An aspartate in a loop, flanked by hydrophobic side chains, lies at the centre of this site on a bacterial transcriptional regulator of the XRE family. The binder is a nanobody of 126 residues. All structures and outcomes are computed rather than measured, and each change in binding reflects how a structure prediction model rates that variant's interface.

Target sequence: MEKKQANSIKWRFGKAIRRRRRELDLTQEQLAERAELHRSYLATIETGDRNPSLENIEKLAKALDISIADFFAQYNIESSDEA

Starting nanobody: QVQLQESGGGLVQAGGSLRLSCAASGRTSRIYAMGWYRQAPGKEREFVATIGGYGITDYADSVKGRFTISRDNAKNTVYLQMNSLKPEDTAVYYCAATNRLLGLRGLRNPGGLDYWGQGTQVTVSS

Modelled complex:
Amino acid sequence: MEKKQANSIKWRFGKAIRRRRRELDLTQEQLAERAELHRSYLATIETGDRNPSLENIEKLAKALDISIADFFAQYNIESSDEA
Amino acid sequence: QVQLQESGGGLVQAGGSLRLSCAASGRTSRIYAMGWYRQAPGKEREFVATIGGYGITDYADSVKGRFTISRDNAKNTVYLQMNSLKPEDTAVYYCAATNRLLGLRGLRNPGGLDYWGQGTQVTVSS
């Protein structure tokens, strides 16, 4: 059973996806379309309920107009908030 | 150290078309976004269109449906196809680029861009 966990990588990734999506004024449906993913699946990624595959991470980063490296570095995915 | 060179401006009748080009040179691997901004006589420079490294585009409301921004990564060149031109489109058009990772609101603000071309005049006669 997955519970909300404030510093899990899934939660940090989902938060980063939402933040970048909002910076680009994209709805979840628009981002899902660009990433070739189902909107409901994207929604579960944003809440941290899914562990996306490496391929889906790449699709999302490109759809968010950012490299994988920059996305992880710039959106607090690699580091805990307590660091 | 990015240099931007615009071309393609000129005089055109209302209803006509022009295609602007902006070639980037120098340390272009660090460019995250490029765009077009314009300044009419007596007015401040305003956002026209931007394109990100993976193809996200944004347009000012006044040009949506008439202008199309595109890029050719192999040539480090961005294009602005301007159709159905109106006298109100008369301005100096500037190419600009940024190394900074901005959202759309940041790109709409000319002050957020790091590199600028010299501009190309577009004149649309009635």

Numbering runs sequentially along each chain, without an antibody scheme. The aspartate is target D65, which hydrogen-bonds to the binder's CDR2 backbone at G53, Y54 and G55. Nearby, binder I56 rests against target L24, R34 and D65. In CDR3, L101 meets target R20, I66, Q74 and Y75, while L104 lies along target E23 to D25. Y32 in CDR1 hydrogen-bonds to target D70. Each trial mutates the parent, the best binder so far, and is compared with it.

## Trial 1: position 53

G to L at position 53 ranks higher. The backbone hydrogen bond to target D65 persists and the leucine adds no clear contact, so the contacts leave the gain unexplained. L53 is carried forward.

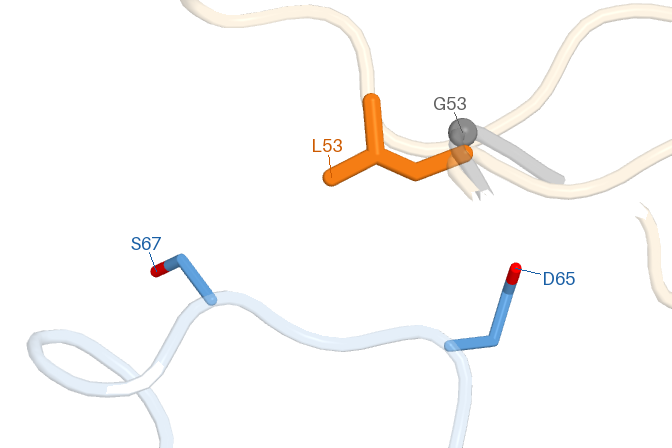
G to L at position 53, with the old residue in gray, the new side chain in orange, and target D65 and S67 in blue. In every panel, a dashed line is a polar contact in that particular model; the discussion ignores those that don't recur across predictions.

## Trial 2: positions 52 and 55

G to Y at position 52 with G to L at position 55 ranks far lower. In the parent, G52 only grazes target D65, while G55 bonds to it through the backbone. The variant cannot be placed reliably on the target, perhaps because replacing both glycines reshapes CDR2.

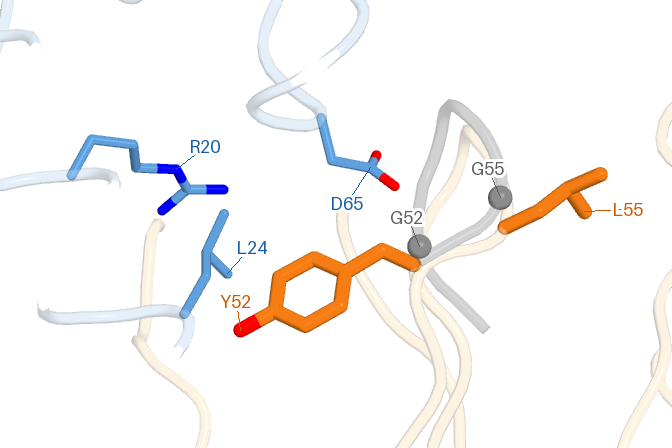
G to Y at position 52 and G to L at position 55, with target R20, L24 and D65.

## Trial 3: position 56

I to Q at position 56 is predicted to be strongly deleterious. The isoleucine covers target L24, R34 and D65, whereas glutamine yields no dependable complex. A polar amide is probably a poor match for the leucine and the carbon-rich stem of the arginine.

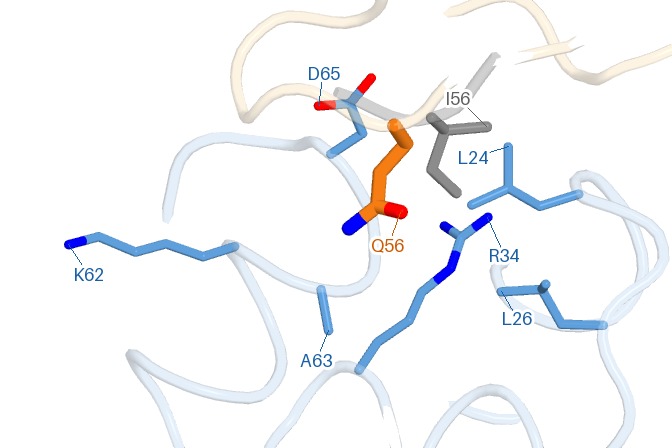
I to Q at position 56, near target L24, R34 and D65.

## Trial 4: position 54

With Y to T at position 54, the design ranks much worse. The tyrosine lies against target K62, D65 and I66, and its backbone bonds to R34 and D65. The variant's placement is uncertain, but threonine is plausibly too short to span that surface.

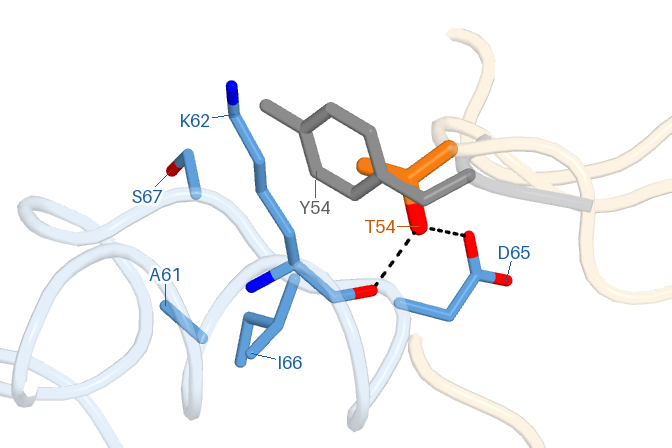
Y to T at position 54, beside target K62, D65 and I66.

## Trial 5: positions 32 and 52

Pairing Y to H at position 32 with G to R at position 52 ranks far lower. The parent's Y32 hydrogen-bonds to target D70, and its G52 sits at the edge of target D65. No trustworthy arrangement emerges for the variant, and the two effects cannot be separated.

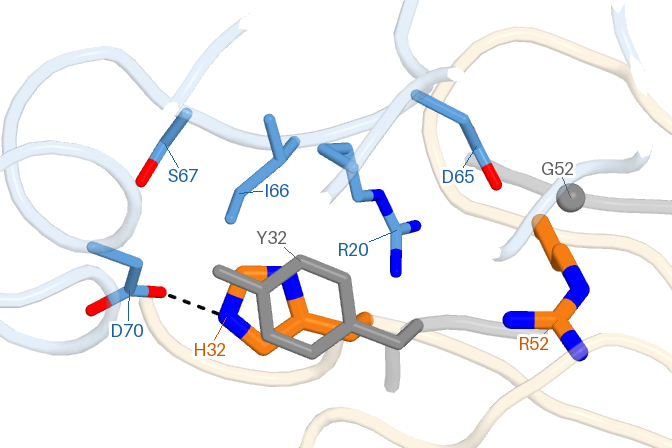
Y to H at position 32 and G to R at position 52, with target D65 and D70.

## Trial 6: position 52

On its own, G to E at position 52 is predicted to be highly deleterious. Glycine hardly contacts target D65, yet replacing it leaves the binding mode unresolved. Repulsion between the carboxylates or the loss of glycine's backbone freedom could be responsible.

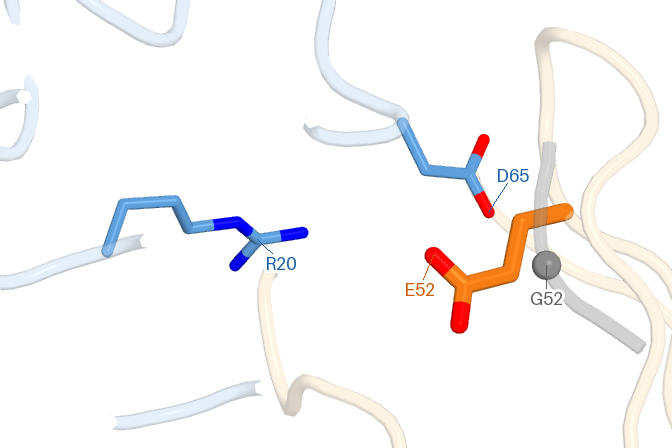
G to E at position 52, near target R20 and D65.

## Trial 7: position 101

L to I at position 101 ranks better. In the parent, leucine touches target I66 and Q74; isoleucine keeps both and also reaches Y75. Branching closer to the backbone seems to fit this largely hydrophobic patch more snugly. The parent now carries L53 and I101.

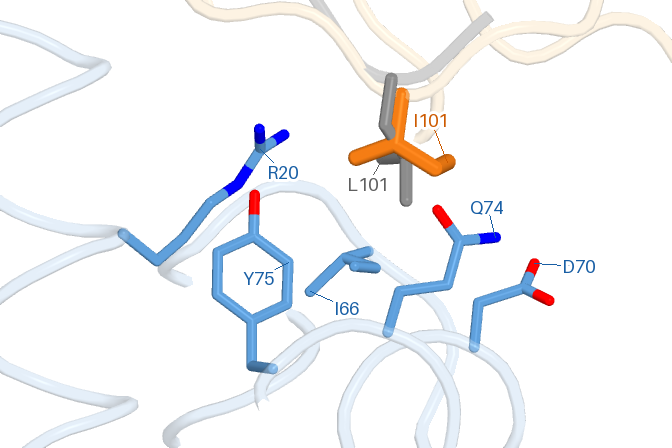
L to I at position 101, among target I66, Q74 and Y75.

## Trial 8: positions 55 and 104

G to S at position 55 with L to I at position 104 is predicted to be roughly neutral. Binder I104 preserves the backbone bond to target E23 and the packing against L24 and D25. Binder S55 loses the bond to target D65, and binder I56 leaves target L24. Meanwhile, binder Y32 gains contact with target I66 and hydrogen bonding to S67, which may compensate. The parent is unchanged.

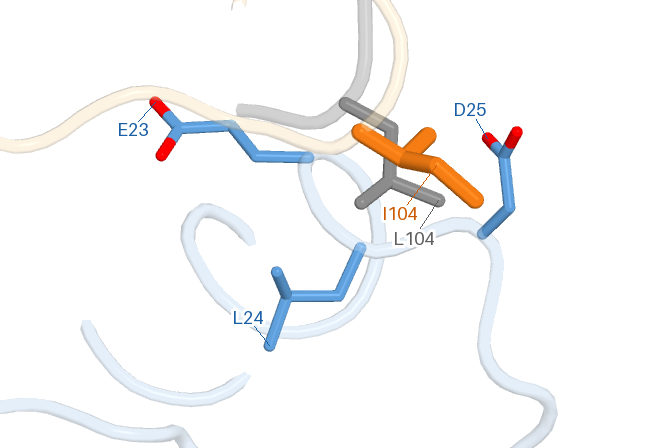
L to I at position 104, alongside target E23, L24 and D25.

## Trial 9: positions 52 and 101

G to T at position 52 plus I to L at position 101 ranks far worse. The parent's slight G52 contact with target D65 and its I101 packing give way to an uncertain complex. Since L101 merely restores the previous parent, which has a defined interface, threonine is the likely main cause.

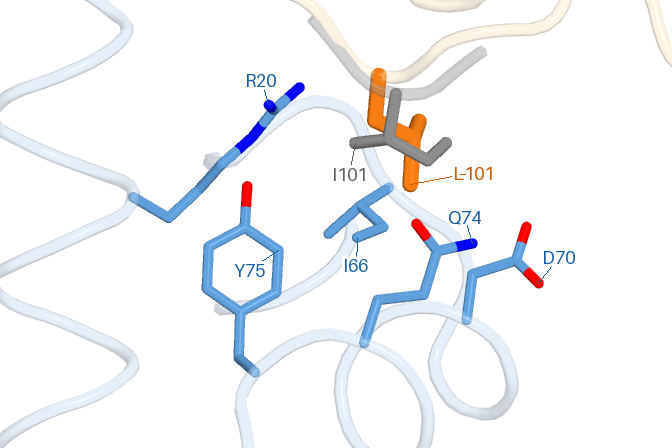
I to L at position 101, with target I66, Q74 and Y75.

## Trial 10: positions 52 and 56

The combination of G to Y at position 52 and I to V at position 56 ranks lower. Binder Y52 settles against target L24 and D65, so a large residue can fit here. The shorter V56 gains a backbone bond to target D65 but loses R34, and binder Y54 slips off target I66. The lost packing may outweigh the additions.

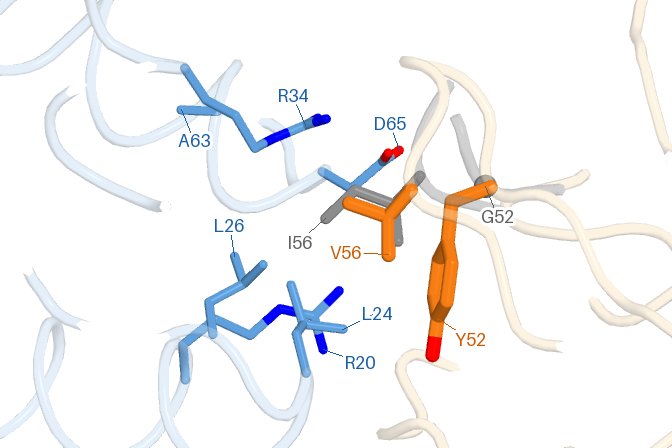
G to Y at position 52 and I to V at position 56, near target L24, R34 and D65.

## Trial 11: positions 54 and 56

Y to Q at position 54 with I to R at position 56 is predicted to be severely deleterious. Both original side chains pack around target D65, and their polar replacements give no reliable geometry. Arginine might also be repelled by target R34.

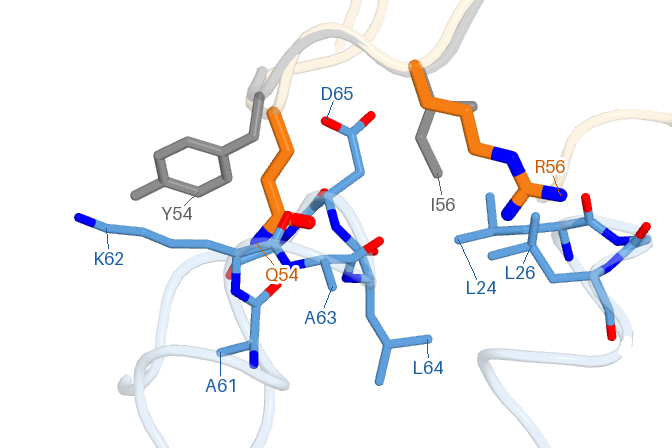
Y to Q at position 54 and I to R at position 56, overlaid on the parent's pose, with target L24, K62, D65 and I66.

## Trial 12: position 54

Y to L at position 54 ranks much lower. Leucine retains target K62 and D65, including the backbone bond, but misses I66. Binder G55 also loses its bond to target D65, and binder I56 its contact with target L24. Hydrophobicity alone appears insufficient without the reach of the flat ring.

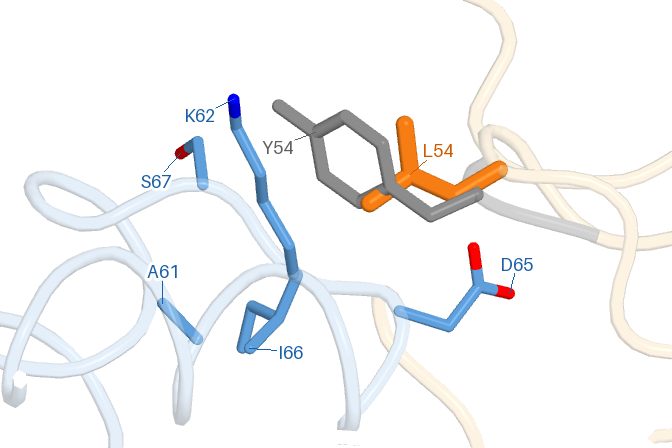
Y to L at position 54, beside target K62, D65 and I66.

## Trial 13: positions 101 and 102

With I to N at position 101 and L to R at position 102, the design ranks far worse. The parent's I101 covers target I66, Q74 and Y75, and its L102 backbone bonds to target R20. The variant has no well-defined placement. Lost hydrophobic packing and a positive charge near R20 are both possible causes.

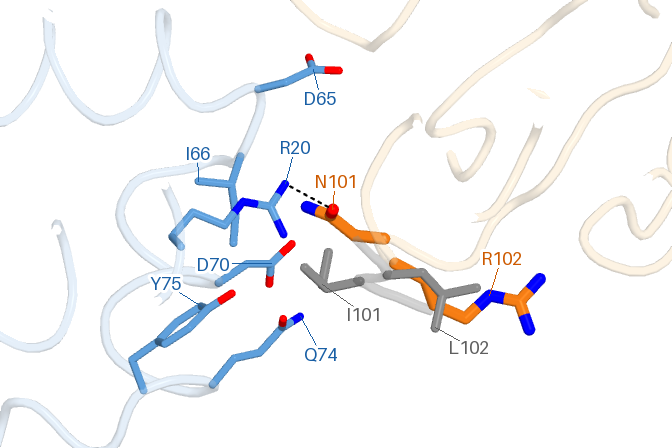
I to N at position 101 and L to R at position 102, with target R20, I66, Q74 and Y75.

## Trial 14: positions 53 and 104

L to M at position 53 with L to Y at position 104 is predicted to be strongly deleterious. Both positions keep their contacts, while methionine adds target I66 and tyrosine bonds to the backbone of target L24. Binder G55 and I56 lose their links to target D65 and L24, respectively. Trial 8 tolerates similar losses, so the contacts do not fully explain the drop.

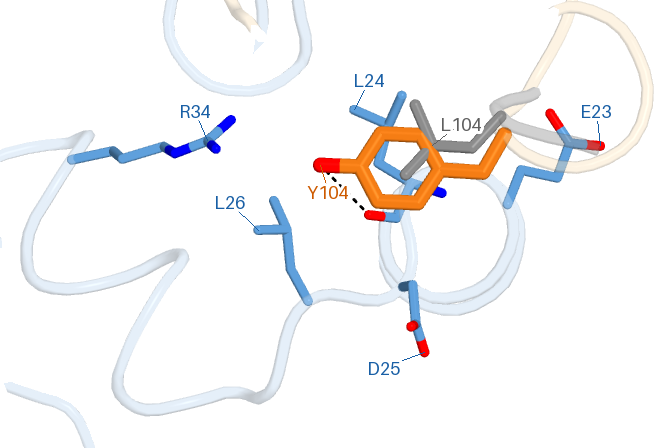
L to Y at position 104, alongside target E23, L24 and D25.

## Trial 15: positions 32 and 54

Y to L at position 32 together with Y to R at position 54 ranks far lower. In this parent Y32 has no persistent contact, whereas Y54 lies across target K62, D65 and I66. The variant cannot be positioned with confidence. Earlier single mutations cast suspicion on position 54, though this pair does not isolate it.

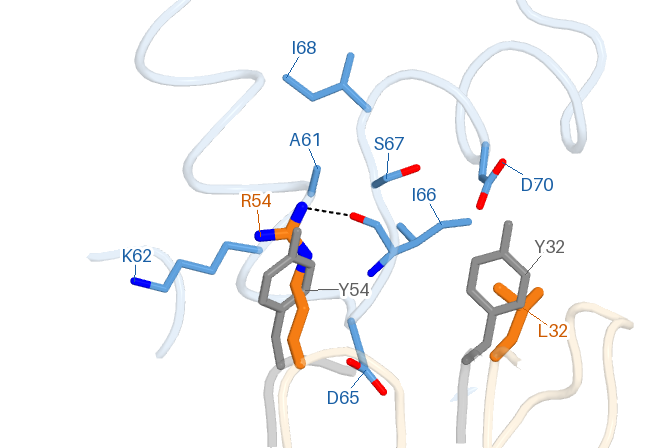
Y to L at position 32 and Y to R at position 54, with target K62, D65, I66 and D70.

## Trial 16: position 101

I to H at position 101 ranks much worse. Histidine adds a hydrogen bond to target D70 and backbone bonds to R20 and Q74, but loses Y75. Binder L102 also gives up its bond to target R20. The new polar contacts apparently cannot make up for an aliphatic fit.

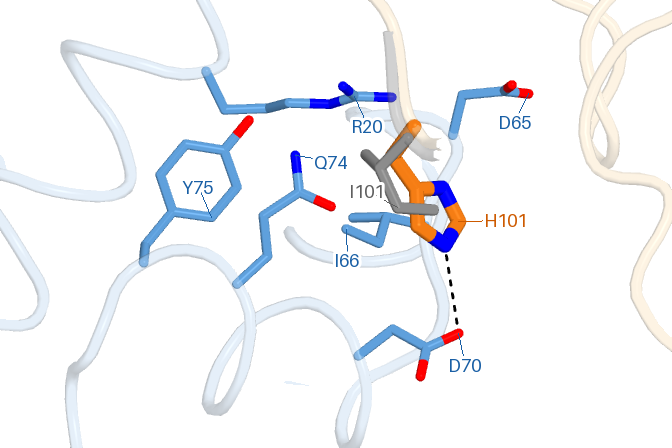
I to H at position 101, among target R20, D70, Q74 and Y75.

## Trial 17: positions 32 and 56

Y to N at position 32 with I to Y at position 56 is predicted to be beneficial. Binder Y56 keeps target R34 and D65 and trades L24 for A63. Binder N32 only brushes target D70, and binder G55 loses its bond to target D65. An aromatic ring against arginine is a plausible source of the gain, but neither mutation is tested alone. Both are kept.

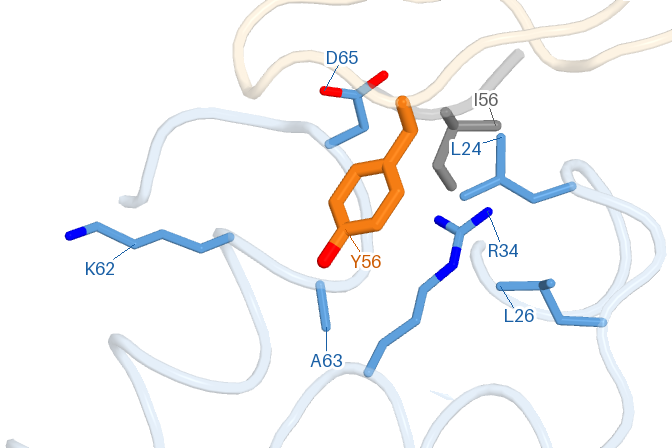
I to Y at position 56, near target L24, R34, A63 and D65.

## The resulting design and what the site favors

The best design comes from trial 17 and differs from the start by N32, L53, Y56 and I101. It ranks far higher than the starting nanobody, and its interface is predicted with confidence.

Final nanobody: QVQLQESGGGLVQAGGSLRLSCAASGRTSRINAMGWYRQAPGKEREFVATIGLYGYTDYADSVKGRFTISRDNAKNTVYLQMNSLKPEDTAVYYCAATNRILGLRGLRNPGGLDYWGQGTQVTVSS

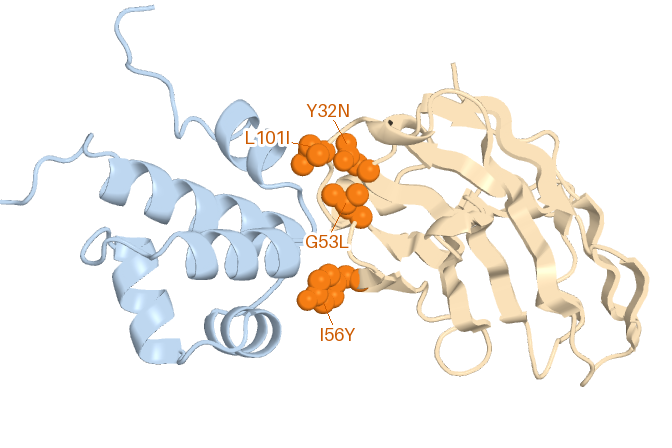
The final complex, with the target in pale blue, the binder in pale orange, and side chains that differ from the start as orange spheres.

The predictions favor a binder that surrounds backbone hydrogen bonds with well-fitted packing. In CDR2, positions 53 and 54 offer their backbone to target D65. Leucine is preferred to glycine at 53, and in the final complex it also touches target I66 and S67. Position 54 favors tyrosine, spanning target K62, D65 and I66. Position 56 suits a sizeable hydrophobic or aromatic side chain against target R34, with tyrosine ranking best when paired with binder N32.

In CDR3, the predictions favor isoleucine at 101 against target I66, Q74 and Y75, with binder L102 bonding through its backbone to target R20. Position 104 pairs its backbone with target E23 and accepts leucine, or apparently isoleucine, against target L24.

The predictions disfavor replacing binder G52, removing the ring at 54, or putting polar residues such as glutamine at 56 or histidine at 101. Extra hydrogen bonds alone are a poor guide to predicted binding here, since several variants gain them and still rank lower.